Antibody design against an FMN-dependent NADH:quinone oxidoreductase

The target is the FMN-dependent NADH:quinone oxidoreductase from Pseudomonadota: MKNILFLQCSPHGETSLGTQVAREVIERLRDAYPGVSVVVRDLAAEPLAPIAGDYAMAITGSRAFDDPAFSCSETLIAELERCDFLLVGTPMHNFTVPAALKLWIDYVLRIGRTFAGTPEGKVGLLKDRPALVLVRSGGVCTGPFARQPDFLTPYLRHALATIGIADTDFHYLEGVAPDAGQLAAFRRSVAASRALRSFHGESV

The starting antibody Fv, numbered sequentially along each chain: VH: EVQLVESGGGLVQPGGSLRLSCAASGFSVSDYAMHWVRQAPGKGLEWVGAIYLSVDYINYADSVKGRFTISADTSKNTAYLQMNSLRAEDTAVYYCARDLTDDGIPILGYWGQGTLVTVSS VL: DIQMTQSPSSLSASVGDRVTITCRASQVIHKGLAWYQQKPGKAPKLLIYAAFLLNSGVPSRFSGSGSGTDFTLTISSLQPEDFATYYCQQTYSLPVTFGQGTKVEIK

The two are predicted to dock like this:
Amino acid sequence: MKNILFLQCSPHGETSLGTQVAREVIERLRDAYPGVSVVVRDLAAEPLAPIAGDYAMAITGSRAFDDPAFSCSETLIAELERCDFLLVGTPMHNFTVPAALKLWIDYVLRIGRTFAGTPEGKVGLLKDRPALVLVRSGGVCTGPFARQPDFLTPYLRHALATIGIADTDFHYLEGVAPDAGQLAAFRRSVAASRALRSFHGESV
Amino acid sequence: EVQLVESGGGLVQPGGSLRLSCAASGFSVSDYAMHWVRQAPGKGLEWVGAIYLSVDYINYADSVKGRFTISADTSKNTAYLQMNSLRAEDTAVYYCARDLTDDGIPILGYWGQGTLVTVSS
Amino acid sequence: DIQMTQSPSSLSASVGDRVTITCRASQVIHKGLAWYQQKPGKAPKLLIYAAFLLNSGVPSRFSGSGSGTDFTLTISSLQPEDFATYYCQQTYSLPVTFGQGTKVEIK
Repeated sequence: MKNILFLQCSPHGETSLGTQVAREVIERLRDAYPGVSVVVRDLAAEPLAPIAGDYAMAITGSRAFDDPAFSCSETLIAELERCDFLLVGTPMHNFTVPAALKLWIDYVLRIGRTFAGTPEGKVGLLKDRPALVLVRSGGVCTGPFARQPDFLTPYLRHALATIGIADTDFHYLEGVAPDAGQLAAFRRSVAASRALRSFHGESV
Repeated sequence: EVQLVESGGGLVQPGGSLRLSCAASGFSVSDYAMHWVRQAPGKGLEWVGAIYLSVDYINYADSVKGRFTISADTSKNTAYLQMNSLRAEDTAVYYCARDLTDDGIPILGYWGQGTLVTVSS
Repeated sequence: DIQMTQSPSSLSASVGDRVTITCRASQVIHKGLAWYQQKPGKAPKLLIYAAFLLNSGVPSRFSGSGSGTDFTLTISSLQPEDFATYYCQQTYSLPVTFGQGTKVEIK
């Protein structure tokens, strides 16, 4: 492992329990892989500019992919292309990804750059890599006591698969104020995640 | 079945004009970018320009800009290349081509048979 | 404008040979590359797009690779019907530009 990209999507930043556990994962990976580079993309603290008309015109036209309108998109795609491991710390907002993460997705999913159109559908152009997604949900959306549907995992899994990232692993911490037992169980779940085992052979 | 059939080629004097047609079948010309590509005898391929009606896009190679006009008639499902102020270096086989998909990426998936334009005095 | 340079300009090979043609872009085009085959007196035919995706109906002996500026078309076992000129094309920006072509001749 040489490069980690961490997408921090919580408007609460470092006070979010999801962000804190994501930082713990990063520190474990730094201990296991001295000299690993970590790029932090904080989508909440440093918001991306909204999709503008020039971007919309560029992406739907038969024009150039080197259009200046793609400058932000190219920066984000380059960060993703360089990483060996994608870590996402995100809340669930209104049953799915927050607006800030959706905007990142809108910039990164780019026809001809990260996926190709074919007569039969879309084909991803990026090399696959482990993606670990840590989700904070105020409501219960998983398991037998779920009170609301989960559209975050199906959506993000599909979006990442569209660009060629199929090795995705999702872990949820539910409740507005989870107790110490819930937090401990979440940490154990993340530590045993397929993404961490498949990359560095932890806990064989 | 996607088909493209060019017509209108022939012999023309320098400074003259000629209009090429590309009759399309199996799809609507309004839904895909349509390209003109030329090949001088014994030479390689040179892009001339494109039209993509659904996004109001028309563009030309610098070598023909101001002299050539690309248009399309959706009622006839036909693209056109109007060539004015013709020069000897415009002598080529002219192909029309359609993008592979409707995403505007210039992957020339379908080609016509070509029509020869000869500019000679 | 993005310049596309093919190598070699021509080659001769025997049936069954592995043939490799290269294409270099003057700037980064990522995977924005297509390959065409043109037989004498015929229109070009799309072989490969997005650097590595095989177009429908194209034999599996054709493959493409590369990303960035350097790209390769490979014919794993040359057949008599593969006698043709091959062109690369960048699909990254306008104007659309082609390589100068590589003529493949069967010995």

Every structure and outcome here is computed, and none rests on a binding measurement.

Light-chain L94, in CDR-L3, rests against target R63. True or false: the L94R candidate and the starting design bind about equally?

Prediction: False; the candidate binds better and becomes the baseline. Arginine keeps that contact and hydrogen-bonds to the R63 backbone. Light-chain S93 gains a hydrogen bond to target D66, and heavy-chain V55 meets target G61. Leucine's branched, oily side chain is probably a poor match for this polar loop.

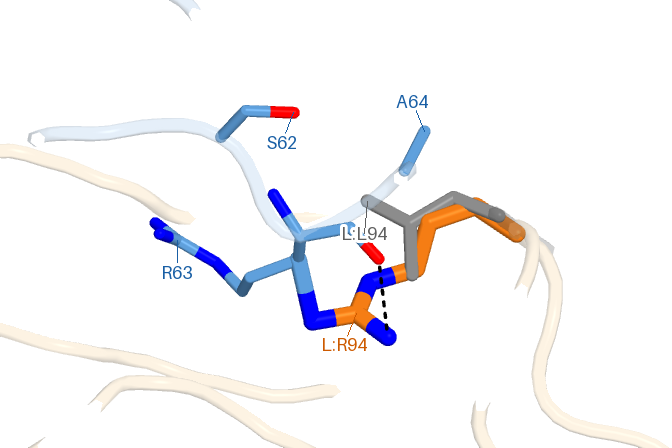
Light-chain L94R beside target S62, R63 and A64, with the old side chain gray, the new one orange and target residues blue. Throughout, dashed lines are the polar contacts of just the one model drawn; some don't hold up in repeat predictions, and the text doesn't count them.

Light-chain L53, in CDR-L2, lies against V123 on a target strand. Could L53V cost the binder some grip?

Prediction: Yes, the grip loosens, so leucine stays. Valine still reaches V123, and CDR-H3 adds contacts with target G117 and P119. However, light-chain F52 loses target L125, while heavy-chain V55 and I105 lose target G61 and F65. The shorter side chain may change how the antibody sits.

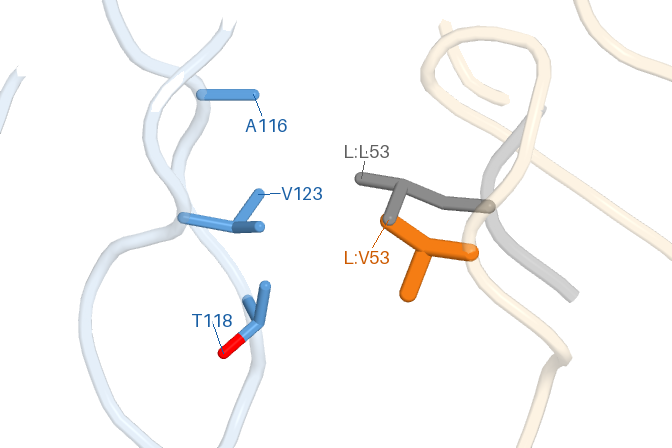
Light-chain L53V with target A116, T118 and V123.

Heavy-chain Y52, in CDR-H2, has no lasting contact with the target. Following Y52F, how does binding compare with the baseline?

Prediction: It is comparable, and the baseline stands. Phenylalanine makes no stable contact either, though light-chain Y92 slips off target D66. The tyrosine hydroxyl seems dispensable.

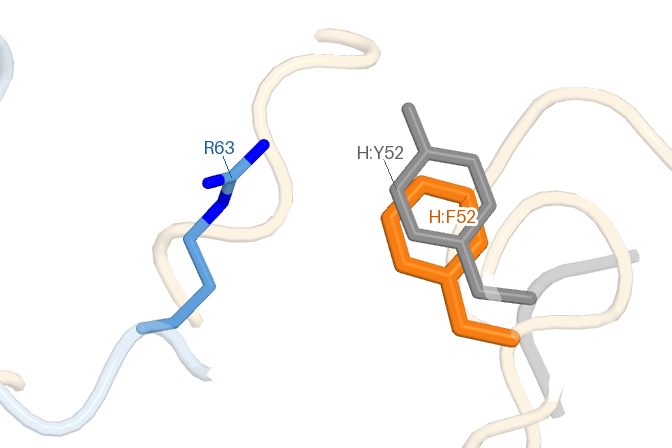
Heavy-chain Y52F near target R63.

What does Y52M, a flexible replacement for that same non-contacting heavy-chain tyrosine, do to affinity?

Prediction: It leaves affinity about the same and is not kept. Methionine also stays clear of the target, while light-chain R94 adds a hydrogen bond to the target G61 backbone. The aromatic ring appears unnecessary too.

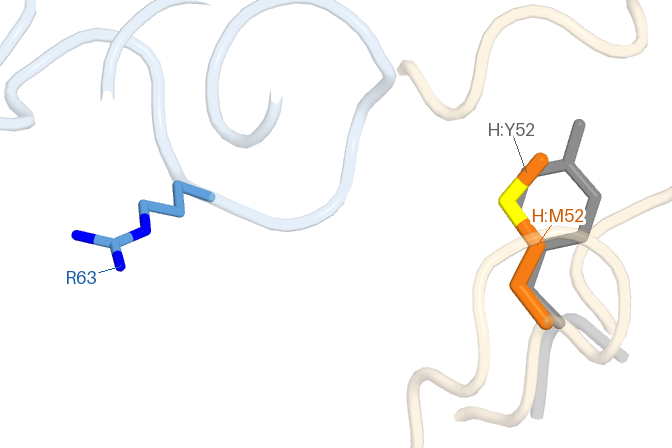
Heavy-chain Y52M near target R63.

Light-chain R94 leans on target R63 and hydrogen-bonds to its backbone. Does R94Q reduce binding?

Prediction: No, binding holds, and the baseline keeps arginine. Glutamine bonds to the backbone of target S62 instead, and heavy-chain V55 loses target G61. A neutral side chain evidently serves, so positive charge is probably not required.

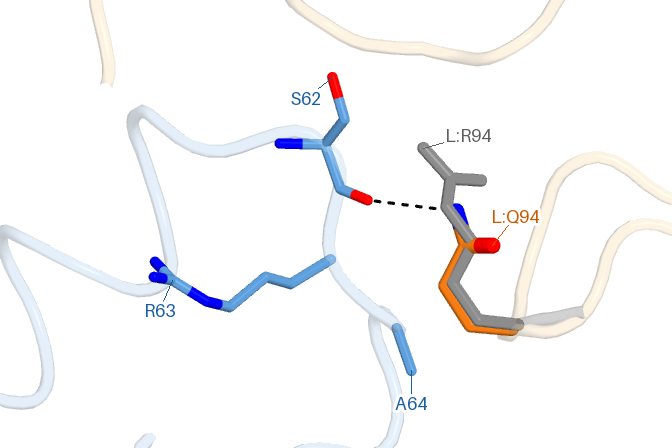
Light-chain R94Q with target S62, R63 and A64.

Heavy-chain Y57, in CDR-H2, has no consistent target contact in the baseline, whereas light-chain R94 engages target R63. Does combining Y57F and R94Y sacrifice binding strength?

Prediction: Yes, strength drops, and both are discarded. F57 remains out of contact, and Y94 only grazes target S62, giving up the hold on R63. A bulky ring may fit this loop badly, although the paired replacements cannot be judged separately.

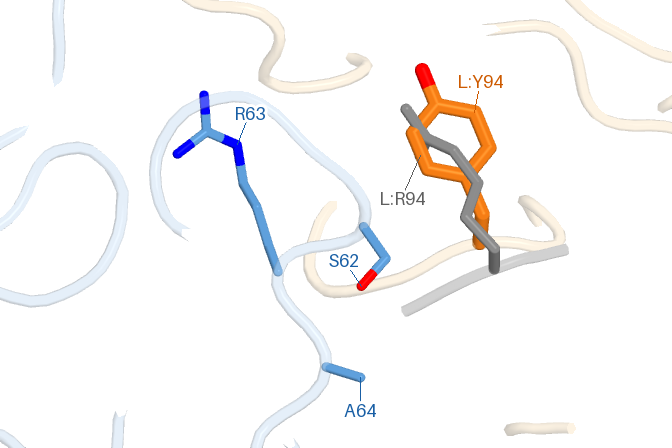
Light-chain R94Y with target S62, R63 and A64.

Light-chain F52, in CDR-L2, sits against target L125. True or false: the F52H candidate and the baseline bind about equally?

Prediction: False; the candidate binds worse, so phenylalanine remains. Histidine scarcely reaches L125, and light-chain K31 loses its hydrogen bond to that residue's backbone. The smaller, more polar ring likely covers the leucine less well, unsettling the neighboring bond.

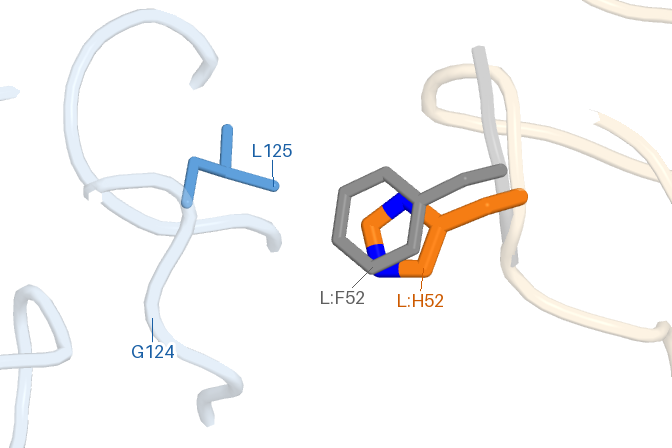
Light-chain F52H with target G124 and L125.

Could R94P, at the light-chain arginine that bonds to the target R63 backbone, weaken the grip?

Prediction: No, the grip stays much as before, and the baseline is unchanged. Proline nestles against target R63 and A64, while heavy-chain V55 loses target G61. Proline cannot donate a hydrogen bond, so a compact fit can apparently substitute for one.

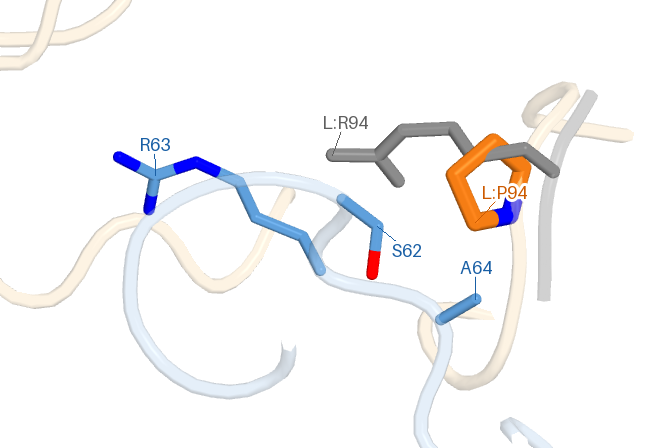
Light-chain R94P with target S62, R63 and A64.

Heavy-chain D99 and I107, both in CDR-H3, make no sustained target contact. Following D99N and I107V together, how does binding compare with the baseline?

Prediction: It is better, and this candidate becomes the baseline. Neither new residue holds a target contact, so contacts do not explain the gain. Removing a charge or trimming a side chain might help the loop settle, but neither replacement can be credited alone.

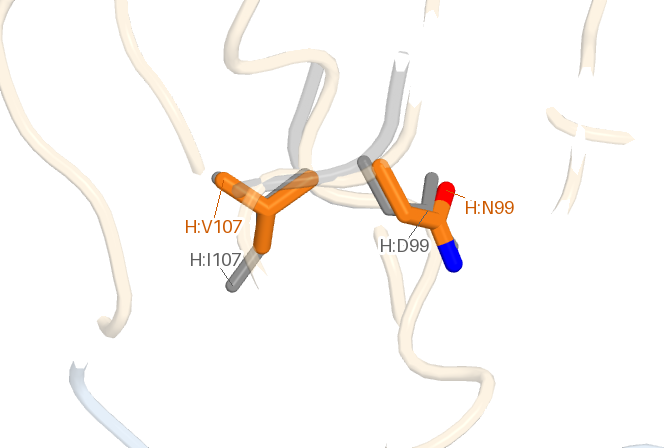
Heavy-chain D99N and I107V, with no target residue close enough to be drawn.

Heavy-chain G104, in CDR-H3, only brushes target G61. What does G104P do to affinity?

Prediction: It raises affinity and joins the baseline. Proline fits against target T60, G61 and F65, where a helix gives way to a loop. Heavy-chain T101 gains target P119 and I105 gains target G112, though light-chain Y92 loses its packing and backbone hydrogen bond with F65. The ring probably fills space that glycine leaves empty and may stiffen CDR-H3.

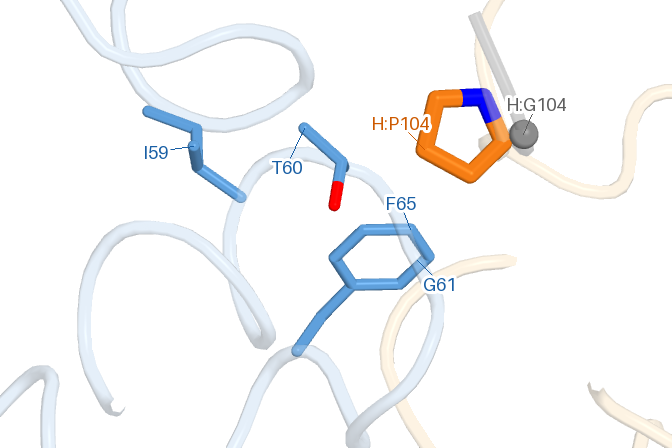
Heavy-chain G104P with target I59, T60, G61 and F65.

Heavy-chain L100, in CDR-H3, presses on target P119. Does L100I reduce binding?

Prediction: No, binding holds, and leucine is retained. Isoleucine covers P119 as well, suggesting that the position of the branch matters little.

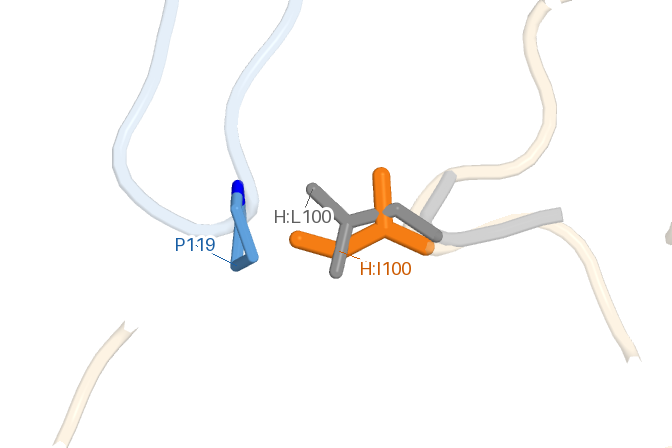
Heavy-chain L100I with target P119.

Does L100M, which gives this heavy-chain partner of target P119 an unbranched side chain, sacrifice binding strength?

Prediction: No, strength is preserved, with no change of baseline. Methionine maintains the contact. The proline ring seems to accept various nonpolar partners of about this size.

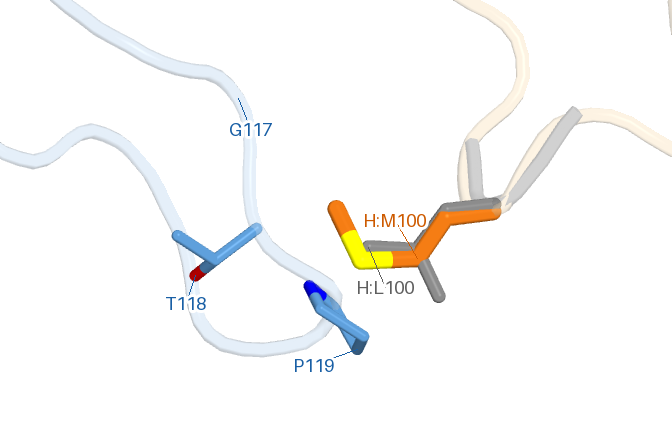
Heavy-chain L100M with target G117, T118 and P119.

Heavy-chain L100 covers target P119, and light-chain R94 now hydrogen-bonds to the backbone of target G61 and R63. True or false: a candidate with L100S and R94E binds about as well as the baseline?

Prediction: False; it binds far worse and is dropped. Serine leaves P119, and glutamate merely skims target S62. Heavy-chain P104 and I105 both lose target F65, which light-chain Y92 picks up. Serine is probably too small and polar to cover the proline, and glutamate cannot donate hydrogen bonds to backbone carbonyls. How the loss divides between them is unknown.

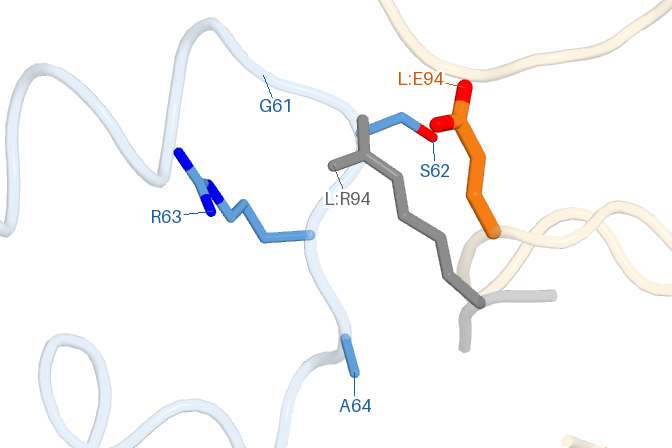
Light-chain R94E with target G61, S62, R63 and A64.

Heavy-chain D103, in CDR-H3, touches target I111. Could D103G cost the binder some grip?

Prediction: No, the grip is about the same, and aspartate stays. Glycine loses the contact, but neighboring P104 takes up I111, which may compensate. The acidic group appears to add little beside this nonpolar residue.

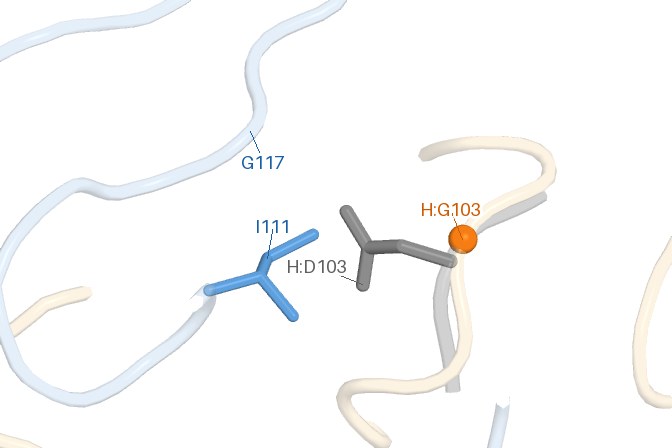
Heavy-chain D103G with target I111 and G117.

In CDR-L3, light-chain Y92 lies against target D66, and R94 bonds to the backbone of target G61 and R63. Following Y92H and R94N, how does binding compare with the baseline?

Prediction: It is comparable, and neither replacement is adopted. H92 settles on target F65, N94 on target S62, and heavy-chain Y57 on target G61. Heavy-chain P104 loses G61 and F65, and I105 also loses F65. Gains and losses may roughly cancel.

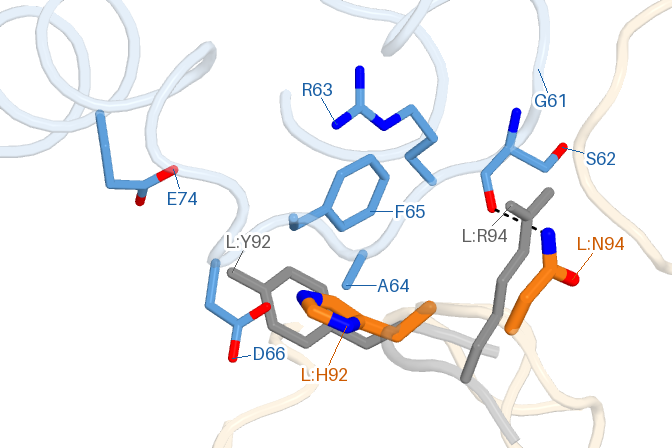
Light-chain Y92H and R94N with target G61, S62, R63, A64, F65, D66 and E74.

The best design overall carries light-chain L94R and heavy-chain D99N, G104P and I107V. It is predicted to bind far better than the starting design, with a confidently modelled interface.

Its sequence is: VH: EVQLVESGGGLVQPGGSLRLSCAASGFSVSDYAMHWVRQAPGKGLEWVGAIYLSVDYINYADSVKGRFTISADTSKNTAYLQMNSLRAEDTAVYYCARNLTDDPIPVLGYWGQGTLVTVSS VL: DIQMTQSPSSLSASVGDRVTITCRASQVIHKGLAWYQQKPGKAPKLLIYAAFLLNSGVPSRFSGSGSGTDFTLTISSLQPEDFATYYCQQTYSRPVTFGQGTKVEIK

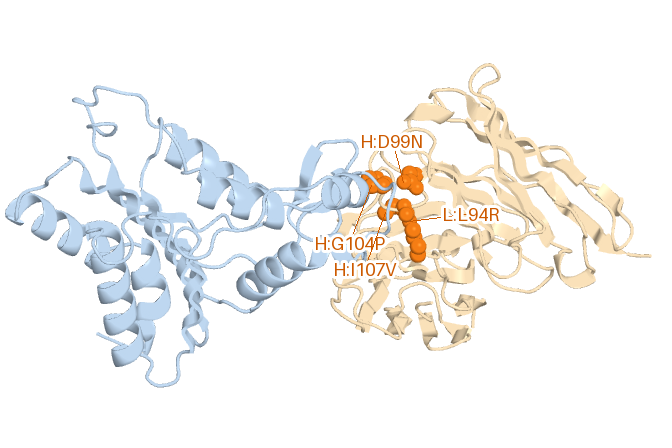
The whole final complex, with the target pale blue, the binder pale orange and side chains that differ from the start as orange spheres.

What does this target want from a binder? The predictions favor nonpolar cover from CDR-H3: proline at heavy-chain 104 against target T60, G61 and F65, and leucine, isoleucine or methionine at 100 against target P119. Heavy-chain I105 and T101 extend that cover over target F65, I111, G112 and T118. The pair N99 and V107 is favored without direct contact, while heavy-chain 52 and 103 tolerate the replacements tried.

On the light chain, the predictions favor phenylalanine at 52 against target L125 and leucine at 53 against target V123. Modelled hydrogen bonds join light-chain H30, K31 and S93 to target R113, the L125 backbone and D66, respectively, though these positions are not varied. Light-chain 94 suits arginine, with glutamine or proline predicted to do about as well.

The predictions argue against histidine at light-chain 52, valine at 53 and leucine at 94. Tyrosine or glutamate at light-chain 94 and serine at heavy-chain 100 also look worth avoiding, though each appears only alongside another replacement.